The target is TnpB, an accessory protein of IS66 family insertion sequence elements from Gammaproteobacteria, possibly represented here by a single domain.

Target sequence: MKMFLDVPQVYLHKQPVDFRKSINGLSLLVEQEMQLSPFSGALFVFCNQQRTRLKVLYWDSTGFCLWYKRLEKDKFRWPRQMPGKILSISEQQWHWLLQGVDIQKITAHQPLHYQSVG

Starting antibody Fv, heavy and light variable domains: VH: QVQLVQSGGGVVQPRRSLRLSCAASGFTFSDYDMHWVRQAPGKGLEWVAVITMLLGRTYYADSVKGRFTVSRDNSKNTLYLQMNSLRAEDTSVYYCARAEYVRVSGYAYTLLFDTWGQGTLVTVSS VL: QPVLTQPPSASGSPGQRVTISCSGSSSNVSSGGVNWYQQLPGTAPKLLIYSYTNRPSGVPDRFSGSKSGTSASLAISGLQSEDEAVYYCAATDSSFNFSVVFGGGTKLTVL

Computed backbone of the complex, before any changes:
């Protein structure tokens, strides 16, 4: 069963985060470092230094929710090499990331939908 | 009853300054992001600035960045826009607005301006 | 840079149905969709429709919205003289979700 059906906008915080941070600490980090509203309903995704754990913070109209995943044998392929402090990703990239796929490599090889040039 | 009442507009010469006020009532002012939106005569709406409820951070449209400063005084339930180095193209009706994020189908949210002030005309003319 | 595109004007006779379009790219429109504001002459804008199709309390049901891909439409049935206004589509900026991007506005004239 997939989590987060009909996924909203997904933002990754590229730098590792200390997972001792609670909902309050992560919501302040969203506004301060990501410069996005933590109340927007988007998924805000964080990874620990070891890339073995992932937290998702989101607002669900009545409160903040924190979804937590730990890989038992592998590490998340966290896209640290892409530019900027945050990365906006598609729903498909989100599902790939959760499966441990390196979305940086898949993004580079994805068929592009070209708009006309100029 | 949720209400935003504006004041502080007028006619001003280029390169001068003006401060707009927006007094809030009927809701917990400190719980909301507050925005400024402007409208040049005969033109459309343009987002200008926001001050956030959580950290009080301020963000600006490129057209006003470095010249305008948004601020709030939660003890007076009042939002301010300090406009410096005014230009002719700043001539507009300025609206304050209360922001709300509203859940729509699934986990999708949209940003709405659910309450607007009555508008304040600022005219910059030489 | 324009994000949402509307026709500059529209017109209709009383009792008719009028539609106003709003075009945007998927990169400019967040998953929360397109909202519509009505601005009567000399007044502040008022929320009319949110997230393509939702009508706030107090808005007559002759106002309706729809979605086609990344485009939105506002429909006004049973057109009345009091509907003469400027209609703006709007969306949350997908790259900066503290701000709202407005379309250019459509001036509706009731004949």
């Amino acid at each position: 069963m997939k989590m987060f059906l009909d996924v909203p906008q997904v933002y990754l915080h590229k730098q590792p985060v200390d997972f001792r941070k609670s909902i309050n600490g992560l919501s302040l980090l969203v506004e301060q470092e990501m410069q996005l509203s933590p109340f927007s309903g988007a998924l805000f995704v964080f990874c620990n230094q070891q890339r073995t754990r992932l937290k998702v913070l989101y607002w669900d109209s009545t409160g903040f929710c924190l979804w937590y995943k730990r890989l038992e044998k592998d590490k998340f392929r966290w896209p640290r090499q892409m530019p900027g402090k945050i990365l906006s990703i598609s729903e498909q990239q989100w599902h790939w990331l959760l499966q441990g796929v390196d979305i940086q490599k898949i993004t580079a090889h994805q068929p592009l939908h070209y708009q006309s040039v100029g | 009853q949720v209400q935003l009442v504006q004041s502080g507009g007028g006619v001003v010469q280029p390169r001068r300054s003006l401060r707009l006020s927006c007094a809030a009532s009927g809701f917990t002012f400190s719980d909301y992001d507050m925005h400024w939106v402007r409208q040049a005569p005969g033109k459309g709406l343009e987002w200008v600035a926001v001050i956030t409820m959580l950290l009080g951070r301020t963000y600006y449209a490129d057209s006003v960045k470095g010249r305008f400063t948004v601020s709030r005084d939660n003890s007076k339930n009042t939002l301010y826009l300090q406009m410096n180095s005014l230009r002719a193209e700043d001539t507009s009706v300025y609206y304050c607005a209360r922001a709300e994020y509203v859940r729509v189908s699934g986990y999708a949210y949209t940003l709405l301006f659910d309450t607007w002030g009555q508008g304040t005309l600022v005219t910059v003319s030489s | 840079q324009p994000v949402l595109t509307q026709p500059p004007s529209a017109s209709g006779s009383p009792g008719q149905r009028v539609t106003i379009s709003c075009s945007g790219s998927s990169s400019n429109v967040s998953s929360g969709g397109v909202n519509w504001y009505q601005q009567l002459p000399g007044t502040a804008p008022k929320l009319l429709i949110y997230s393509y199709t939702n009508r706030p309390s107090g808005v007559p049901d002759r106002f309706s919205g729809s979605k086609s891909g990344t485009s939105a439409s506002l429909a006004i049935s049973g057109l009345q003289s009091e509907d003469e206004a400027v209609y703006y589509c709007a969306a949350t900026d997908s790259s900066f979700n503290f701000s709202v991007v407005f379309g250019g506005g459509t001036k509706l004239t009731v004949l």

The target site includes a helical face (N24, S27, L28, E31, Q32), the loop that follows it (Q35 to A42) and an N-terminal loop (F4 to P8). Strand residues Q9, Y11, L43, Y58, W59, D60 and F64 and loop residue S61 complete it.

All structures and effects on binding come from computational prediction, and none is measured. Each round mutates the baseline, the best design so far. Antibody residues are labelled heavy or light and numbered sequentially along each chain, without an antibody numbering scheme; unlabelled residues belong to the target.

## Round 1: light S31G/N97P

Light S31G/N97P, in CDR-L1 and CDR-L3, lowers predicted affinity relative to the starting design. Glycine loosens a backbone and proline restricts it, but neither design can be placed reliably on the target, so contacts cannot explain the loss. The starting design remains the baseline.

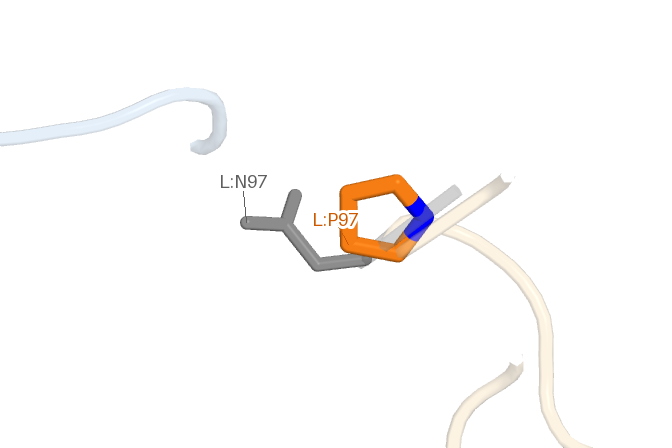
Light N97P, with the old binder laid onto the new pose, the old side chain gray and the new one orange; target residues, blue in the close-ups, are too distant to be drawn here. Each close-up shows one of several predicted models, with close polar atoms joined by dashes; a bond that most other predictions lack is treated as absent in the text.

## Round 2: heavy R57Y/Y107F

With heavy R57Y/Y107F, the antibody is predicted to bind more weakly. CDR-H2 trades a positive charge for an aromatic ring, and CDR-H3 loses a hydroxyl. The binding mode is uncertain before and after, and the two effects cannot be separated. The pair is discarded.

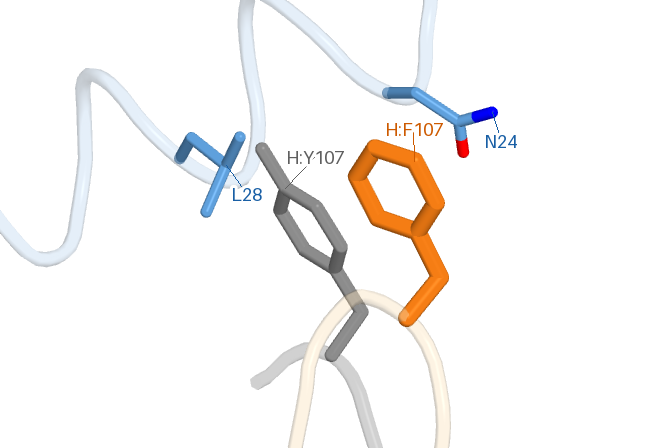
Heavy Y107F near target N24 and L28, with the old binder laid onto the new pose.

## Round 3: heavy L55Y

Heavy L55Y, in CDR-H2, raises predicted affinity and becomes the baseline. The antibody now adopts a defined pose, with the tyrosine lying against S27, L28 and E31 on the target helix. Its side chain hydrogen-bonds to S27 and the backbone of N24, while its own backbone bonds to E31.

Leucine offers only a nonpolar surface. Tyrosine combines a broad ring with a terminal hydroxyl, which probably suits a helical face where L28 sits among polar neighbours.

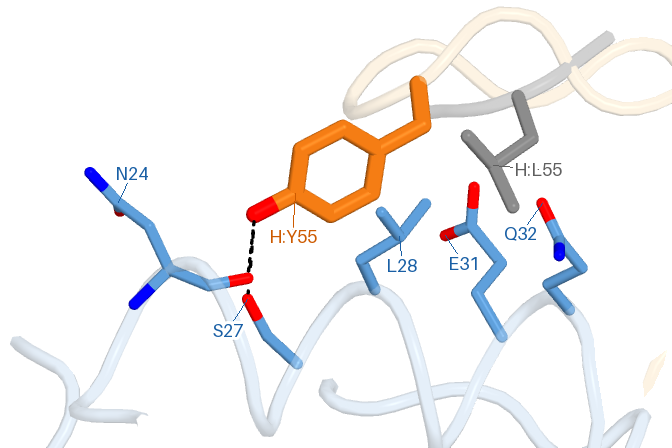
Heavy L55Y with target N24, S27, L28, E31 and Q32.

## Round 4: heavy Y101I/light S94F

Heavy Y101I/light S94F is predicted to destabilize the complex greatly and is not kept. In the baseline, heavy Y101 of CDR-H3 hydrogen-bonds to S37 and rests against S37 and F39, while light S94 of CDR-L3 bonds through its backbone to Y11. The variant has no reliable pose. Isoleucine cannot replace the tyrosine's hydrogen bond, and phenylalanine may crowd the light-chain loop; either could be responsible.

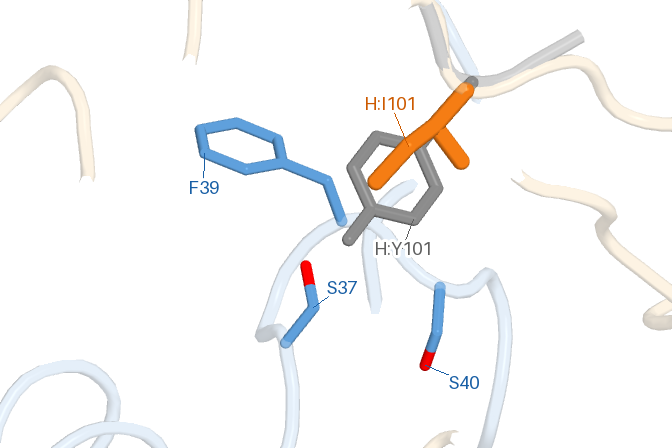
Heavy Y101I with target S37, F39 and S40, the variant laid onto the earlier pose.

## Round 5: light G32Y

Light G32Y, in CDR-L1, is predicted to bind much more tightly and is carried forward. The glycine makes no consistent contact, whereas the tyrosine reaches both P8 and S40, spanning two target loops.

The heavy chain adjusts as well. Heavy R103 gains a salt bridge to D60, and heavy Y107 gains contact with L5 and a hydrogen bond to the F4 backbone. Packing is lost between heavy Y101 and S37, heavy Y109 and G41, and light F96 and Q35. The benefit plausibly comes both from filling empty space and from reseating CDR-H3.

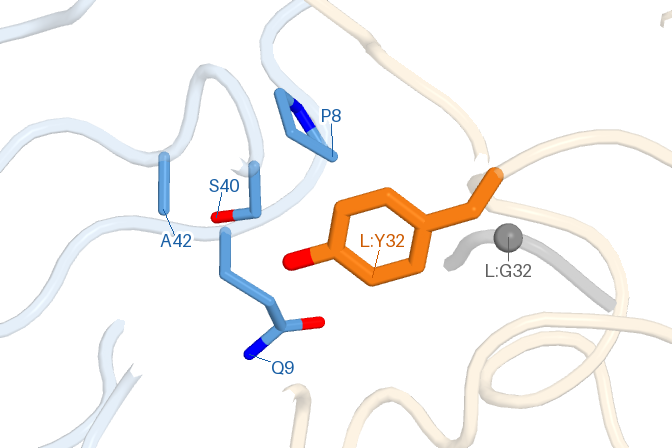
Light G32Y with target P8, Q9, S40 and A42.

## Round 6: heavy R103E/light Y32R

For heavy R103E/light Y32R, predicted affinity is far lower, and the baseline stands. The CDR-H3 mutation replaces the salt-bridge partner of D60 with a like charge. The CDR-L1 mutation exchanges the ring against P8 and S40 for a flexible, charged chain. Repulsion and poorer packing are both reasonable explanations, but the variant settles into no clear pose that would distinguish them.

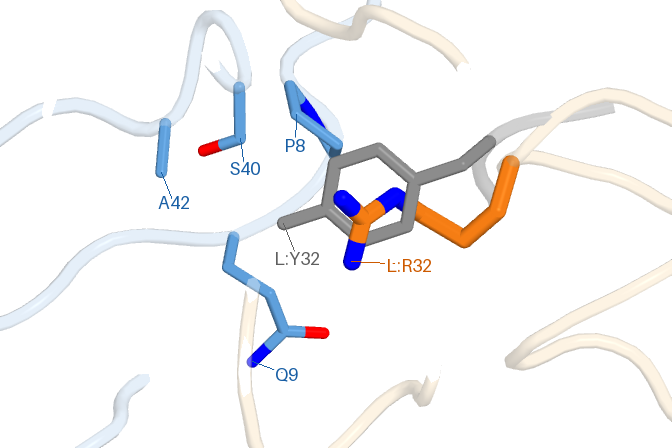
Light Y32R with target P8, Q9, S40 and A42, the variant laid onto the earlier pose.

## Round 7: heavy T52V/light N97L

The heavy T52V/light N97L variant is predicted to bind much more weakly and is dropped. Heavy T52, in CDR-H2, hydrogen-bonds to E31. Light N97 nestles against L36, S37 and S40, bonding to S40 and the S37 backbone.

Both replacements roughly preserve size while removing polar groups, and the pose becomes uncertain. This suggests that shape alone is insufficient at one or both positions.

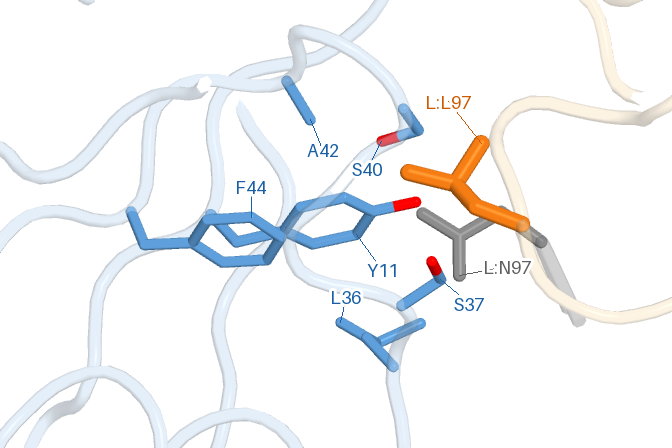
Light N97L with target Y11, L36, S37, S40, A42 and F44, the variant laid onto the earlier pose.

## Round 8: heavy R57Q

Heavy R57Q sharply lowers predicted affinity and is rejected. The arginine lies against Q32 and hydrogen-bonds to it. With glutamine the antibody shifts, and the new side chain only grazes R51 and K75, outside the site.

The salt bridge from heavy R103 to D60 disappears, as do the contacts of heavy Y107 with L5 and the F4 backbone. Glutamine can also form hydrogen bonds, so that ability alone appears insufficient here.

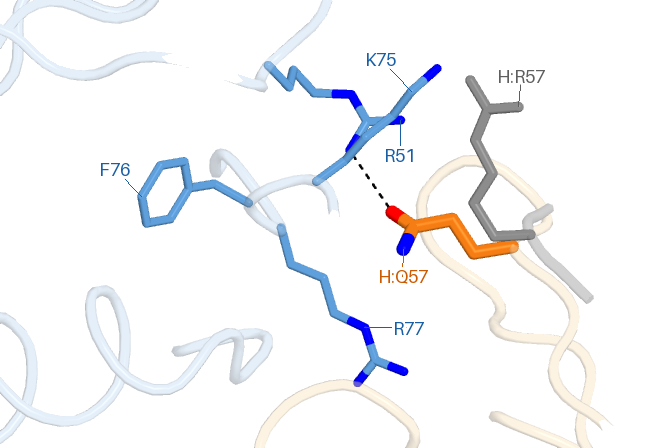
Heavy R57Q with target R51, K75, F76 and R77, the old binder laid onto the new pose.

## Round 9: heavy A108R

Heavy A108R, in CDR-H3, leaves predicted affinity essentially unchanged. Alanine touches only P8. Arginine keeps that contact, packs against D6 with a salt bridge, and hydrogen-bonds to the V7 backbone.

Meanwhile, heavy Y107 loses contact with L43, heavy Y109 loses its hydrogen bond to S61, and light S31 loses its packing with P8. These losses may cancel the local gain, so a new salt bridge need not improve the whole interface. The baseline keeps alanine.

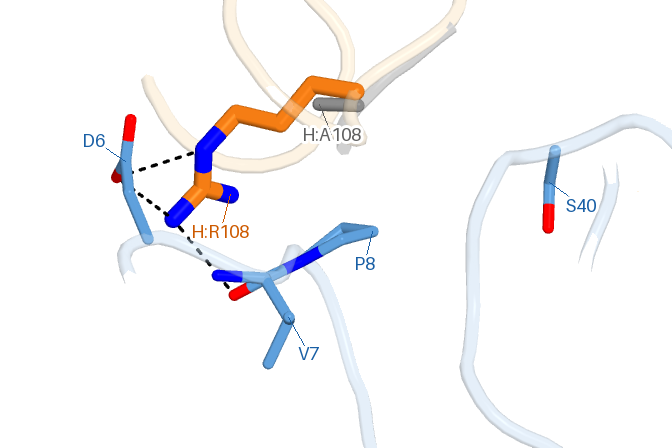
Heavy A108R with target D6, V7, P8 and S40.

## Round 10: heavy M53K/light S31A

Heavy M53K/light S31A is predicted to stabilize the complex, and both mutations enter the baseline. In CDR-H2, lysine rests against F39 as methionine does, presumably through its aliphatic stem. Light A31 has only a marginal contact with P8, where serine sits closer, and heavy Y109 loses its hydrogen bond to S61. These contacts do not explain the improvement, and neither mutation can be credited alone.

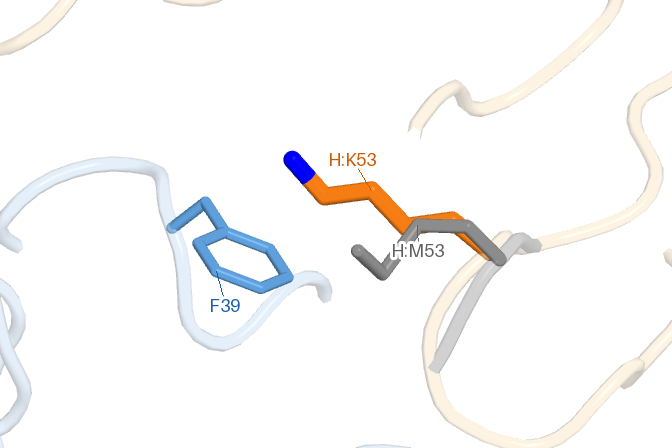
Heavy M53K with target F39.

## Round 11: heavy Y55L

The reversion heavy Y55L gives lower predicted affinity, so tyrosine stays. Leucine retains the backbone hydrogen bond to E31 and contacts L28, E31 and Q32, but the bonds to N24 and S27 are gone.

Heavy L54 moves from F64 to L28, heavy Y101 loses its bond to S37, and heavy Y109 exchanges its backbone pairing with S40 for a bond to the W59 backbone. Together with round 3, this suggests that the tyrosine both grips the helix and helps position the surrounding loops.

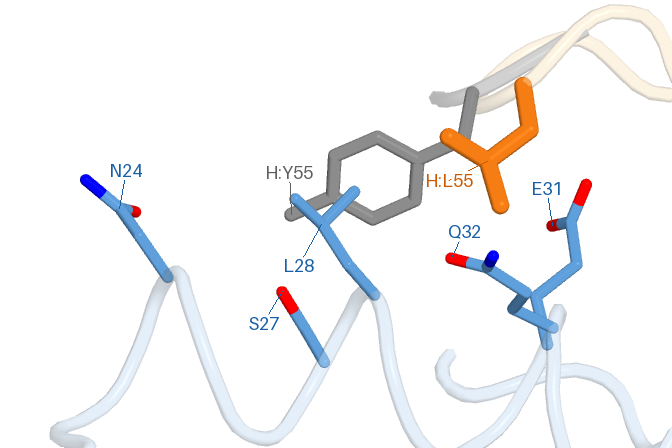
Heavy Y55L with target N24, S27, L28, E31 and Q32.

## Round 12: heavy K53I/Y101N

With heavy K53I/Y101N, binding is predicted to be much weaker, and neither mutation is retained. Both baseline residues contact F39, and heavy Y101 also meets S37 and S40, with a hydrogen bond to S37. The variant cannot be placed with confidence.

Asparagine is polar but lacks tyrosine's reach and ring, while branched isoleucine may fit poorly where methionine and lysine are accommodated. As in round 4, a second mutation obscures the cost of losing heavy Y101.

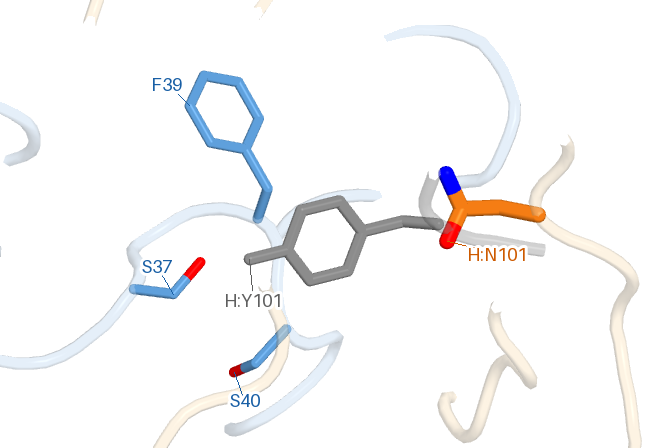
Heavy Y101N with target S37, F39 and S40.

## Round 13: heavy L54I/light S94L

Heavy L54I/light S94L is predicted to destabilize the complex severely, leaving the baseline as it is. Heavy L54, in CDR-H2, sits against F39 and F64, and the backbone of light S94 hydrogen-bonds to Q9 and Y11. No dependable pose remains after mutation. Altered branching could spoil the fit against the two rings, or a larger light-chain residue could displace the backbone from its partners.

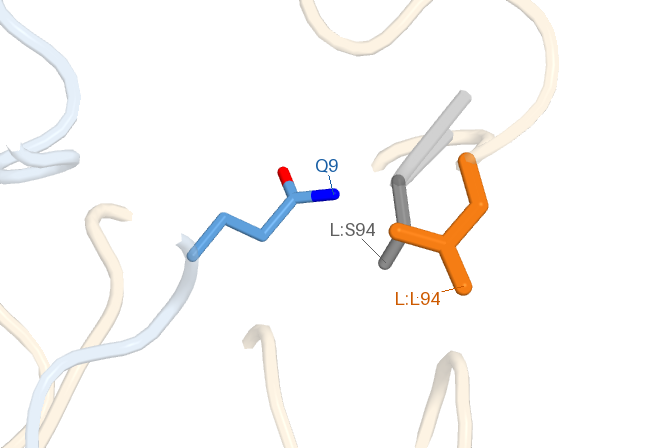
Light S94L with target Q9, the variant laid onto the earlier pose.

## Round 14: heavy R103G/light S94L

For heavy R103G/light S94L, predicted affinity is much lower, and the pair is set aside. Glycine removes the salt bridge to D60 and may loosen CDR-H3, while leucine may disturb the backbone bonds to Q9 and Y11. The pose is again unresolved. Every variant with a bulky hydrophobe in place of light S94 fares poorly, although none tests that change alone.

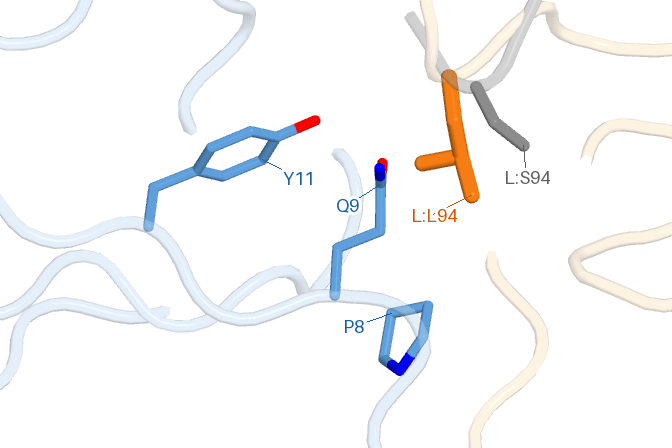
Light S94L with target P8, Q9 and Y11, the variant laid onto the earlier pose.

## Round 15: heavy R57T/Y107F

Heavy R57T/Y107F is predicted to bind more tightly and becomes the baseline. Before mutation, heavy R57 simply lies against E31 and Q32; threonine keeps these contacts and hydrogen-bonds to both. Heavy F107 gives up the bond to the F4 backbone and the contact with L5, but stays against F4, V7, L43 and Y58. Light F96 regains contact with Q35.

The new bonds to the helix are a plausible source of the gain, though the mutations are not separated. Heavy Y107F also appears in the unfavorable pair of round 2, which shows how little a paired result establishes about one member.

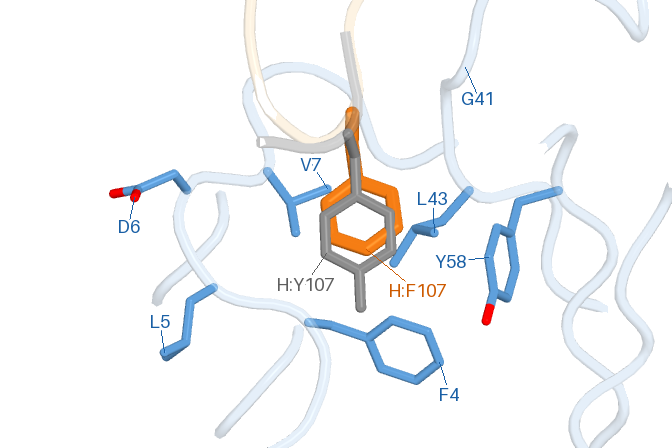
Heavy Y107F with target F4, L5, D6, V7, G41, L43 and Y58.

## Round 16: heavy T57L

Heavy T57L makes predicted affinity far lower and is not adopted. The leucine side chain cannot reproduce threonine's hydrogen bonds to E31 and Q32, and the antibody no longer has a well-defined pose. Since arginine is tolerated here and glutamine is not, the position probably depends on side-chain geometry as well as polarity.

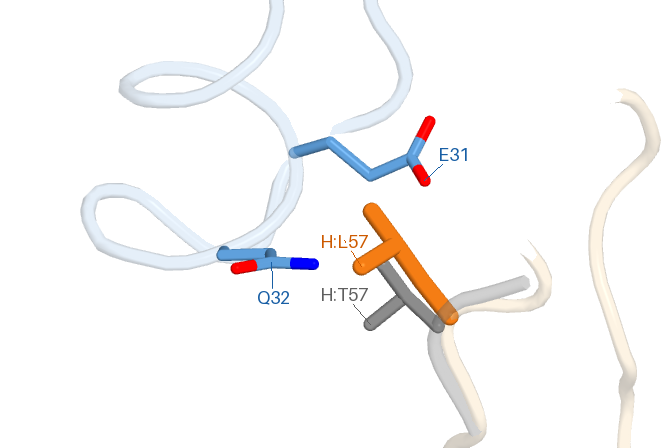
Heavy T57L with target E31 and Q32, the variant laid onto the earlier pose.

## The final design and the target's preferences

The best design is that of round 15, carrying heavy M53K/L55Y/R57T/Y107F and light S31A/G32Y. It is predicted to bind much more tightly than the starting antibody, with a confidently modelled interface.

Final sequence: VH: QVQLVQSGGGVVQPRRSLRLSCAASGFTFSDYDMHWVRQAPGKGLEWVAVITKLYGTTYYADSVKGRFTVSRDNSKNTLYLQMNSLRAEDTSVYYCARAEYVRVSGFAYTLLFDTWGQGTLVTVSS VL: QPVLTQPPSASGSPGQRVTISCSGSSSNVSAYGVNWYQQLPGTAPKLLIYSYTNRPSGVPDRFSGSKSGTSASLAISGLQSEDEAVYYCAATDSSFNFSVVFGGGTKLTVL

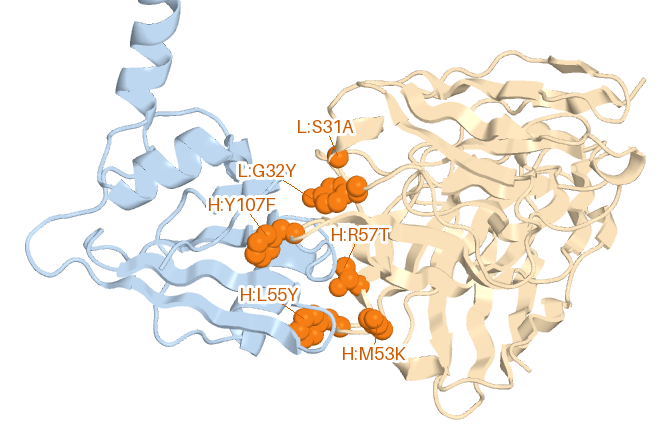
The whole final complex, with the target pale blue, the binder pale orange and side chains that differ from the start as orange spheres.

The predictions most clearly favor two tyrosines, each supported by a single mutation. Heavy Y55 covers the target helix and bonds to N24 and S27. Light Y32, in the final complex, lies against Q9 and S40 and bonds to Y11. Along the helix, small hydroxyl-bearing residues appear well suited: heavy T52 bonds to E31, and heavy T57 to E31 and Q32. Heavy Y59 adds a bond to the E31 backbone.

Support elsewhere comes from paired mutations or modelled contacts alone. The target's nonpolar patches take hydrophobic side chains, with heavy L54 against F39 and F64, and heavy F107 against F4, V7, L43 and Y58. The long, unbranched heavy K53 also meets F39. The loop from Q35 to G41 takes both rings and hydrogen-bonding groups, supplied by heavy Y101 and Y109 and by light F96, N97 and F98.

The predictions disfavor leucine at heavy 55 and leucine or glutamine at heavy 57. With less certainty, they argue against bulk at light 94, loss of polarity at heavy 52 or light 97, isoleucine at heavy 53 or 54, and removal of the ring at heavy 101 or light 32. They also favor keeping heavy R103 over glutamate or glycine, although its salt bridge to D60 is not among the final contacts.